User: What surface of the target does the binder cover?

Reply: A mostly helical face of an anti-anti-sigma factor from a Rhodospirillaceae bacterium. Long, positively charged side chains surround some nonpolar surface there, with acidic residues nearby. The binder is a nanobody.

User: Here are the sequences, each numbered sequentially along its chain.

Target: MEYNTSKIADGLEVDLIGRLTFDEHTVCRQLIRELTEDDSNNKIINLSNLEFIDSAGLGLLLRIQDACSKAGQTLSLRVLSDGQVQKMLQVARFDQLVPYV

Starting nanobody: QVQLVESGGGLVQAGGSLRLSCAVSGRTAALETMGWFRQAPGKEREFVAGIDLDDGTTYVADSAKGRFTISRDNAKNSVYLQMDSLKPEDTALYYCAADYLPFGPGSYRAEDWDYWGQGTQVTVSS

Co-folded model of the target and the binder:
């Protein structure tokens, strides 16, 4: 998995690309560091370019949210209206765990 | 940034005890796990002990089980390694490490940890 970051008016947005699975621990460490060391309070993970997520990948998103919360930051997700990733989040009722934008 | 500073190493006779300390500073709020690794001359860095910073669950390598105890300071981001019944084979450079992910199968490998201290030498004489 790869990611790109961009500044937004009151925060930082991260665009995830490829697959988010149990193999992505190294990239998740980099992401947690970058998000929590950036001083802005608003953080967005954009899932629009993510092709695949599994249950381990959902767990990693929750770890990123927990890290942001501990740093005093708010994490939100940008989710497409269809596709595998949207369907996986819907089955998990993930909107009850992490706010969507 | 996160900074780790080890202290408490030294020379001790076999059967003796040492207490290593690791002070953590910087943007520490998101850290999930801390631990200790050691490296003897000519060997790879090996896991010694780990602790989950949220619930205090500890993990100890088989070679150190019953002799070493990892603990944390409740009020500070500091971690300790109490080493009892020291043996000459415990002689090594001891490193403190920290990570953003919870303790798991990868935590036994040095390459899966994000932050490292400079190390403190422990020498056990017979």
């Amino acid at each position: 998995m790869e990611y790109n970051t961009s500044k937004i008016a009151d925060g930082l947005e991260v665009d995830l690309i490829g697959r988010l699975t149990f193999d992505e621990h190294t990239v998740c460490r980099q992401l947690i560091r970058e998000l929590t060391e950036d001083d802005s309070n608003n953080k967005i993970i954009n899932l629009s370019n993510l092709e695949f997520i599994d249950s381990a990948g959902l767990g990693l998103l929750l770890r990123i949210q927990d890290a942001c919360s501990k740093a005093g930051q708010t994490l939100s997700l940008r989710v497409l209206s269809d596709g595998q990733v949207q369907k996986m989040l819907q089955v998990a009722r993930f909107d009850q765990l992490v706010p969507y934008v | 940034q996160v900074q780790l500073v080890e202290s408490g190493g030294g020379l001790v006779q076999a059967g003796g005890s040492l207490r290593l300390s690791c002070a953590v500073s910087g943007r520490t709020a998101a850290l999930e796990t801390m631990g200790w690794f050691r490296q003897a001359p000519g060997k790879e860095r090996e896991f010694v002990a780990g602790i989950d910073l949220d619930d205090g669950t500890t993990y100890v390598a088989d070679s150190a089980k019953g002799r070493f105890t990892i603990s944390r300071d409740n009020a500070k981001n500091s971690v300790y390694l109490q080493m009892d019944s020291l043996k000459p084979e415990d002689t090594a450079l001891y490193y403190c490490a920290a990570d953003y992910l919870p303790f798991g199968p990868g935590s036994y490998r040095a390459e899966d940890w994000d932050y490292w201290g400079q190390g403190t030498q422990v020498t056990v004489s017979s």

What do the outcomes rest on?

Reply: Every structure and every effect on binding here is computed, not measured. Each step is compared with the parent, the best design so far.

User: In which direction does D114M push binding?

Reply: Sharply upward, in the prediction. The binder's CDR3 aspartate only grazes target R29 and R33, whereas methionine lies against both. Arginine has a hydrocarbon stem beneath its charged tip, which probably suits a flexible, nonpolar partner. The gain comes despite losing the salt bridge from binder E32 to target R63 and the hydrogen bond from binder Y115 to target E37. This becomes the parent.

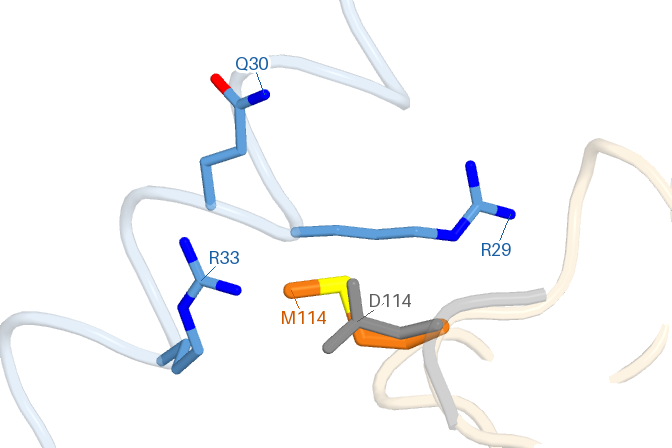
D114M beside target R29, Q30 and R33, with the old side chain gray, the new one orange and target residues blue. Throughout, dashed lines are the polar contacts of just the one model drawn; the discussion ignores those that don't recur across predictions.

User: True or false: L101Y/D112E makes the nanobody a weaker binder.

Reply: False, it is predicted to bind more strongly. In CDR3, Y101 keeps leucine's packing on target H25 and R29, hydrogen bonds to their backbone and reaches I32. Binder E112 keeps a backbone hydrogen bond to target R29 and adds a salt bridge to it, plus a hydrogen bond to H25. Binder Y115 also regains target E37. Longer reach may help at both mutated positions, though neither is tested alone. Both carry forward.

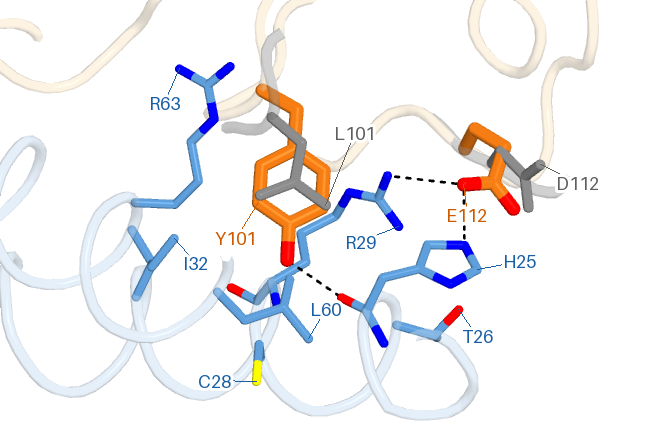
L101Y/D112E near target H25, R29, I32 and R63.

User: Verdict on D99L?

Reply: Strongly detrimental, by prediction. Binder D99, in CDR3, rests against target R29 and forms a salt bridge with it. Leucine is similar in size but uncharged, and the variant has no reliable placement on the target. That suggests the charge matters here.

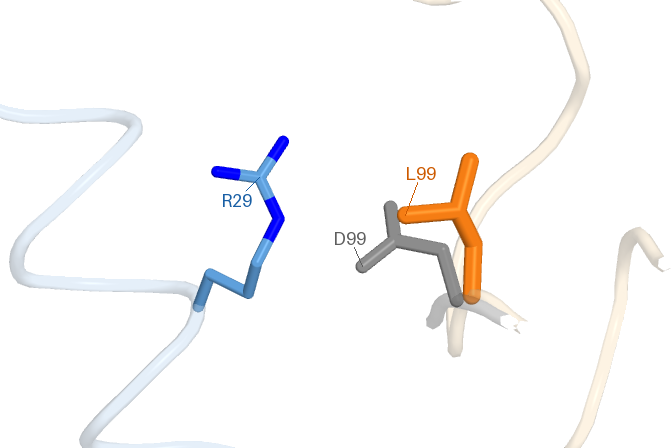
D99L overlaid on the parent's pose, beside target R29.

User: Consider D54Y/M114T. Does it raise, lower or preserve binding?

Reply: It lowers predicted binding greatly. Tyrosine removes the salt bridge from CDR2 to target K70, and threonine is shorter and more polar than the methionine lying across target R29, Q30 and R33. Either could be responsible, and the new contacts are uncertain.

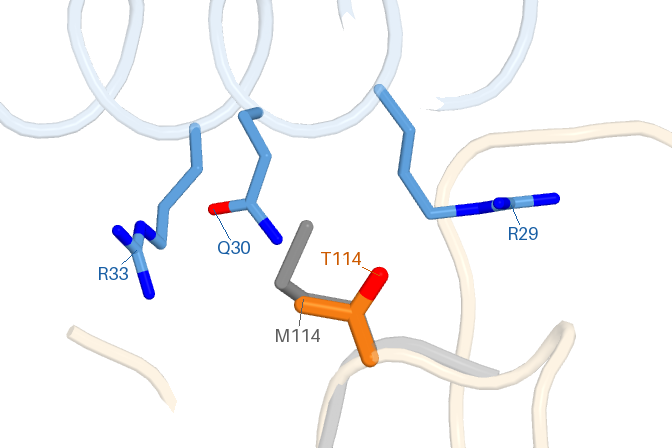
M114T overlaid on the parent's pose, with target R29, Q30 and R33.

User: Is E32I/D54S likely to be harmful?

Reply: Yes, likely very harmful. Binder E32, in CDR1, and D54 both pair with target K70, although E32 also sits near the like-charged target D66. No convincing pose emerges with both replaced, perhaps because the lysine is left without an acidic partner.

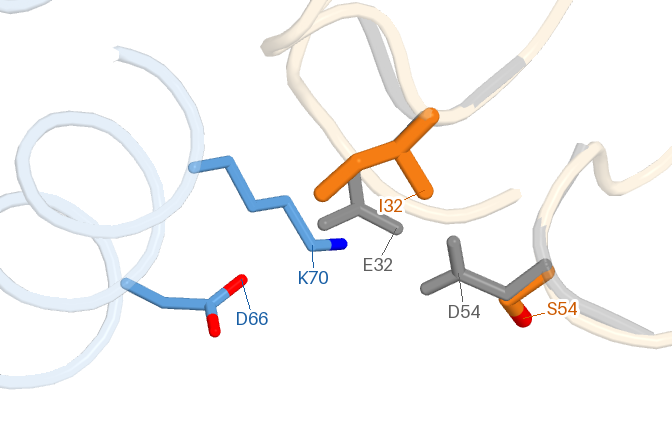
E32I/D54S overlaid on the parent's pose, near target D66 and K70.

User: Tell me whether D99S/Y115F gains or loses affinity.

Reply: It loses much of its predicted affinity. Serine cannot form the salt bridge to target R29, and phenylalanine lacks the hydroxyl that CDR3's Y115 offers target E37. The docking is doubtful, and although the result fits D99L, the two mutations' effects cannot be separated.

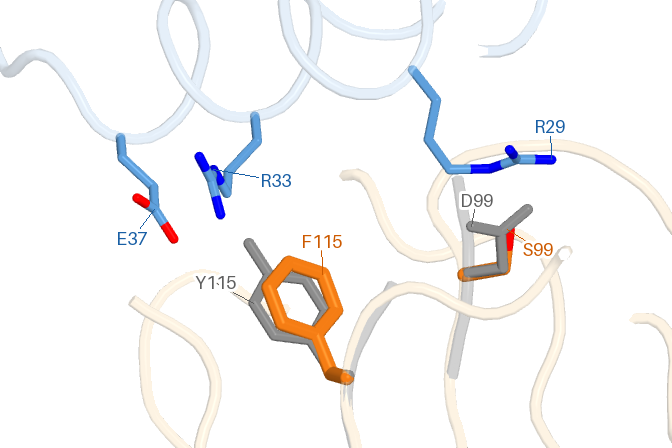
D99S/Y115F overlaid on the parent's pose, with target R29, R33 and E37.

User: Which way does Y100I/Y115W push binding?

Reply: Far downward, as modelled. In the parent's CDR3, Y100 covers target I32 and R33, while Y115 leans on R33 and bonds to E37. Isoleucine gives up a flat ring, and tryptophan replaces the hydroxyl-bearing ring with a larger one. Either might spoil the fit, but there is no trustworthy pose to check.

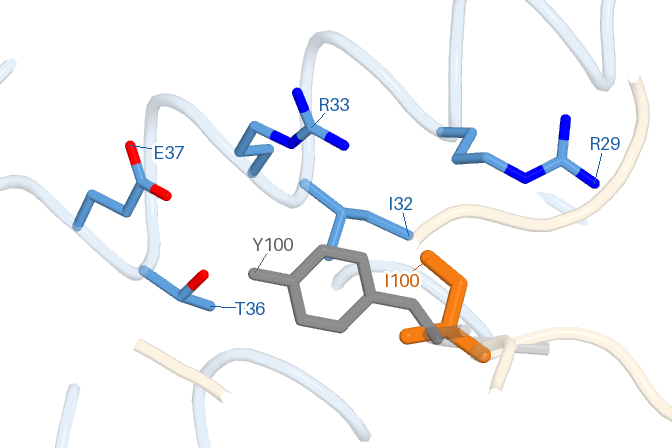
Y100I among target R29, I32, R33, T36 and E37.

User: True or false: Y100V/Y115F weakens binding.

Reply: True, it is predicted to be much weaker. Binder V100 touches target R29 and I32 but no longer R33. Binder F115 stays against target R33 but loses the hydrogen bond to E37. Keeping some nonpolar contact seems insufficient, though which loss costs more is unresolved.

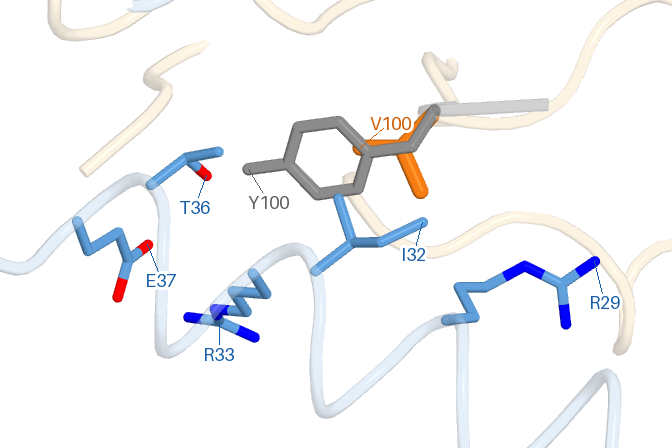
Y100V with target R29, I32, R33, T36 and E37.

User: Verdict on A29Y/A30W?

Reply: Highly detrimental in the calculation. In CDR1, binder A29 just brushes target K70 and A71, and binder A30 nestles against target T36 and A67. Large rings may not fit so close to the helices, though the variant's position is too uncertain to show a clash.

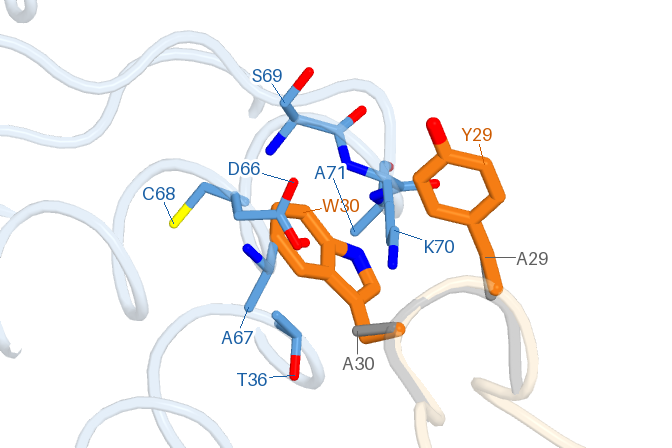
A29Y/A30W overlaid on the parent's pose, near target T36, A67, K70 and A71.

User: Consider Y100P/P102G. Is binding raised, lowered or preserved?

Reply: Lowered greatly, the prediction says, with no settled pose. The binder gives up the ring over target I32 and R33 and the proline against target R63. Proline restricts a backbone and glycine loosens it, so CDR3 may also change shape.

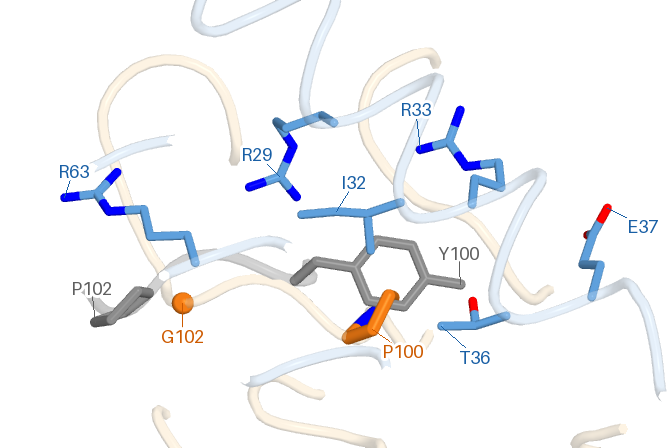
Y100P/P102G with target I32, R33 and R63.

User: Is P102E likely to be harmful?

Reply: No, likely neutral. Proline's contact with target R63 disappears, and the glutamate finds no lasting partner despite its opposite charge. Meanwhile, binder A30 and Y100 gain backbone hydrogen bonds with that arginine and binder E32 packs against it, which may compensate. The parent stays.

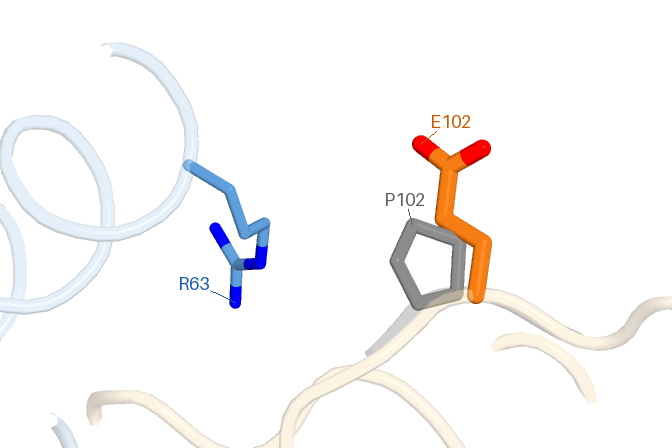
P102E beside target R63.

User: Does M114W gain or lose affinity?

Reply: It loses heavily in predicted affinity, and cannot be placed with confidence. Methionine can bend along target R29, Q30 and R33, whereas tryptophan is broad and rigid. Shape probably matters here as well as nonpolar character.

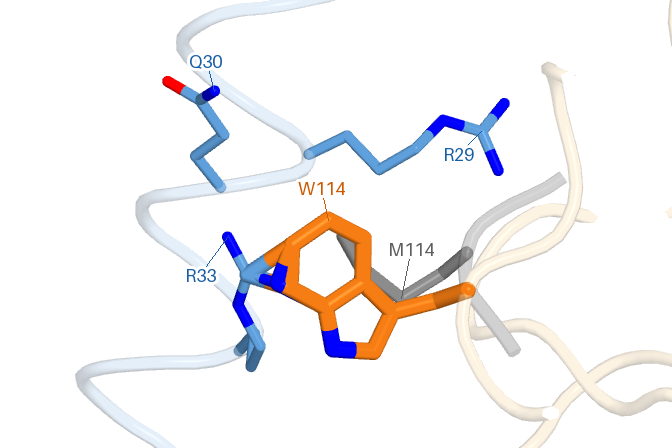
M114W against target R29, Q30 and R33.

User: In which direction does R27Y/A29V push binding?

Reply: Steeply downward, in the model. Binder R27, in CDR1, forms a salt bridge with target D39 and both packs on E37 and bonds to its backbone. Tyrosine drops the charge suited to that acidic edge, while valine adds bulk near target K70 and A71. With the pose unclear, either could be the cause.

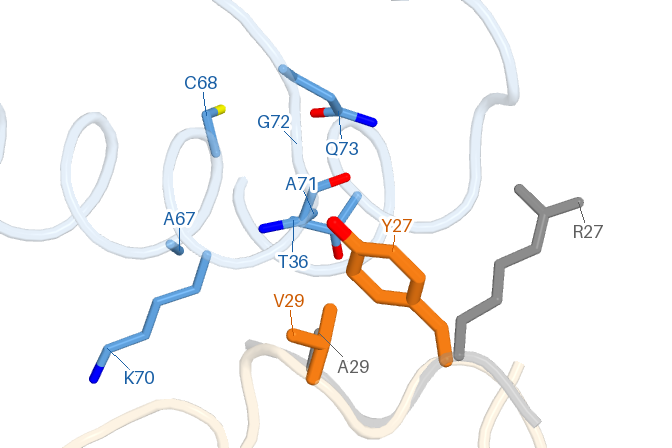
R27Y/A29V overlaid on the parent's pose, near target T36, K70 and A71.

User: True or false: E32A/W113Y weakens binding.

Reply: False, predicted binding strengthens. Binder A32 barely reaches target K70, giving up a salt bridge but also removing a negative charge near target D66. Binder D54 still pairs with K70, unlike in E32I/D54S, though it now sits near D66 itself. Position 113 in CDR3 has no consistent target contact before or after. Reduced repulsion is plausible, but the contacts do not settle the cause. This is the new parent.

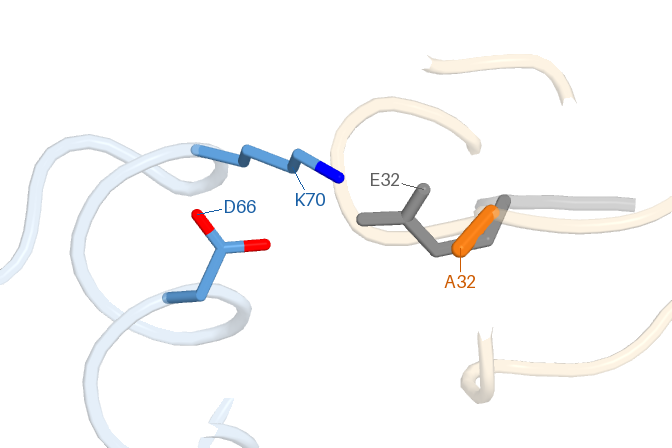
E32A near target D66 and K70.

User: Verdict on A29W/Y101W?

Reply: Predicted to be very detrimental, with no dependable pose. Binder Y101 fits among target H25, R29, I32 and R63 and makes backbone hydrogen bonds that tryptophan may be unable to reproduce. Binder W29 also adds considerable bulk near target K70 and A71, so the cause is ambiguous.

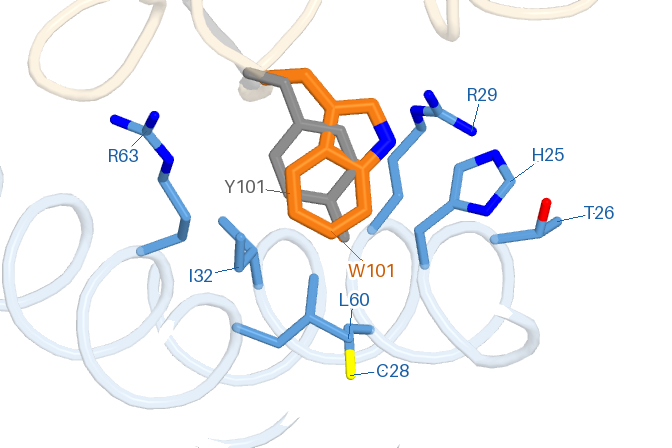
Y101W overlaid on the parent's pose, among target H25, R29, I32 and R63.

User: Consider A30T/P102S. Does it raise, lower or preserve binding?

Reply: It lowers computed binding sharply and leaves the placement in doubt. Threonine adds a branch against target T36 and A67, and serine removes proline's packing on target R63. Since P102E is tolerated, crowding at binder position 30 is a reasonable suspect, but serine need not behave like glutamate.

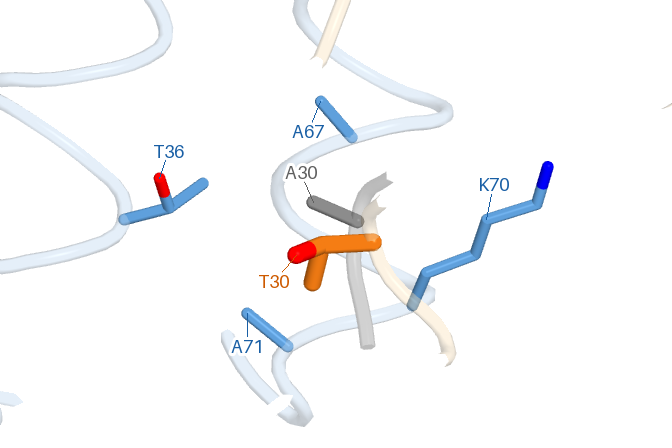
A30T beside target T36, A67, K70 and A71.

User: Which design comes out best overall?

Reply: The one carrying E32A/L101Y/D112E/W113Y/D114M. It is predicted to bind far better than the starting nanobody, with a confidently modelled interface.

Its sequence: QVQLVESGGGLVQAGGSLRLSCAVSGRTAALATMGWFRQAPGKEREFVAGIDLDDGTTYVADSAKGRFTISRDNAKNSVYLQMDSLKPEDTALYYCAADYYPFGPGSYRAEEYMYWGQGTQVTVSS

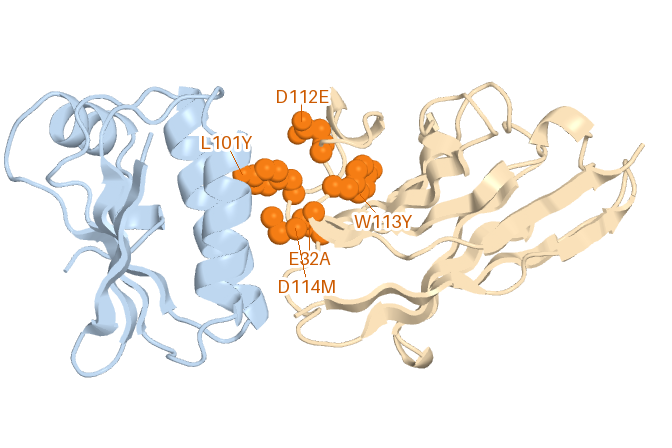
The whole final complex, with the target pale blue, the binder pale orange and side chains that differ from the start as orange spheres.

User: What does this target want from a binder?

Reply: The predictions favor a CDR3 that meets both the tips and the stems of the target's arginines. Binder D99 and E112 supply negative charge to target R29, while flexible M114 lies along target R29, Q30 and R33. Binder Y100, Y101 and Y115 pack around target H25, I32 and R33, with Y101 bonding to the target's backbone and Y115 to its E37.

At the edges, the favored design keeps binder R27 for target D39, binder D54 for target K70, and small alanines at binder positions 29, 30 and 32. Binder P102 rests on target R63, but glutamate is tolerated there.

The clearest things to avoid are leucine in place of binder D99 and tryptophan in place of M114. Replacing the CDR3 tyrosines, losing D54 or enlarging binder A29 and A30 also looks unfavorable, though that evidence comes only from paired mutations.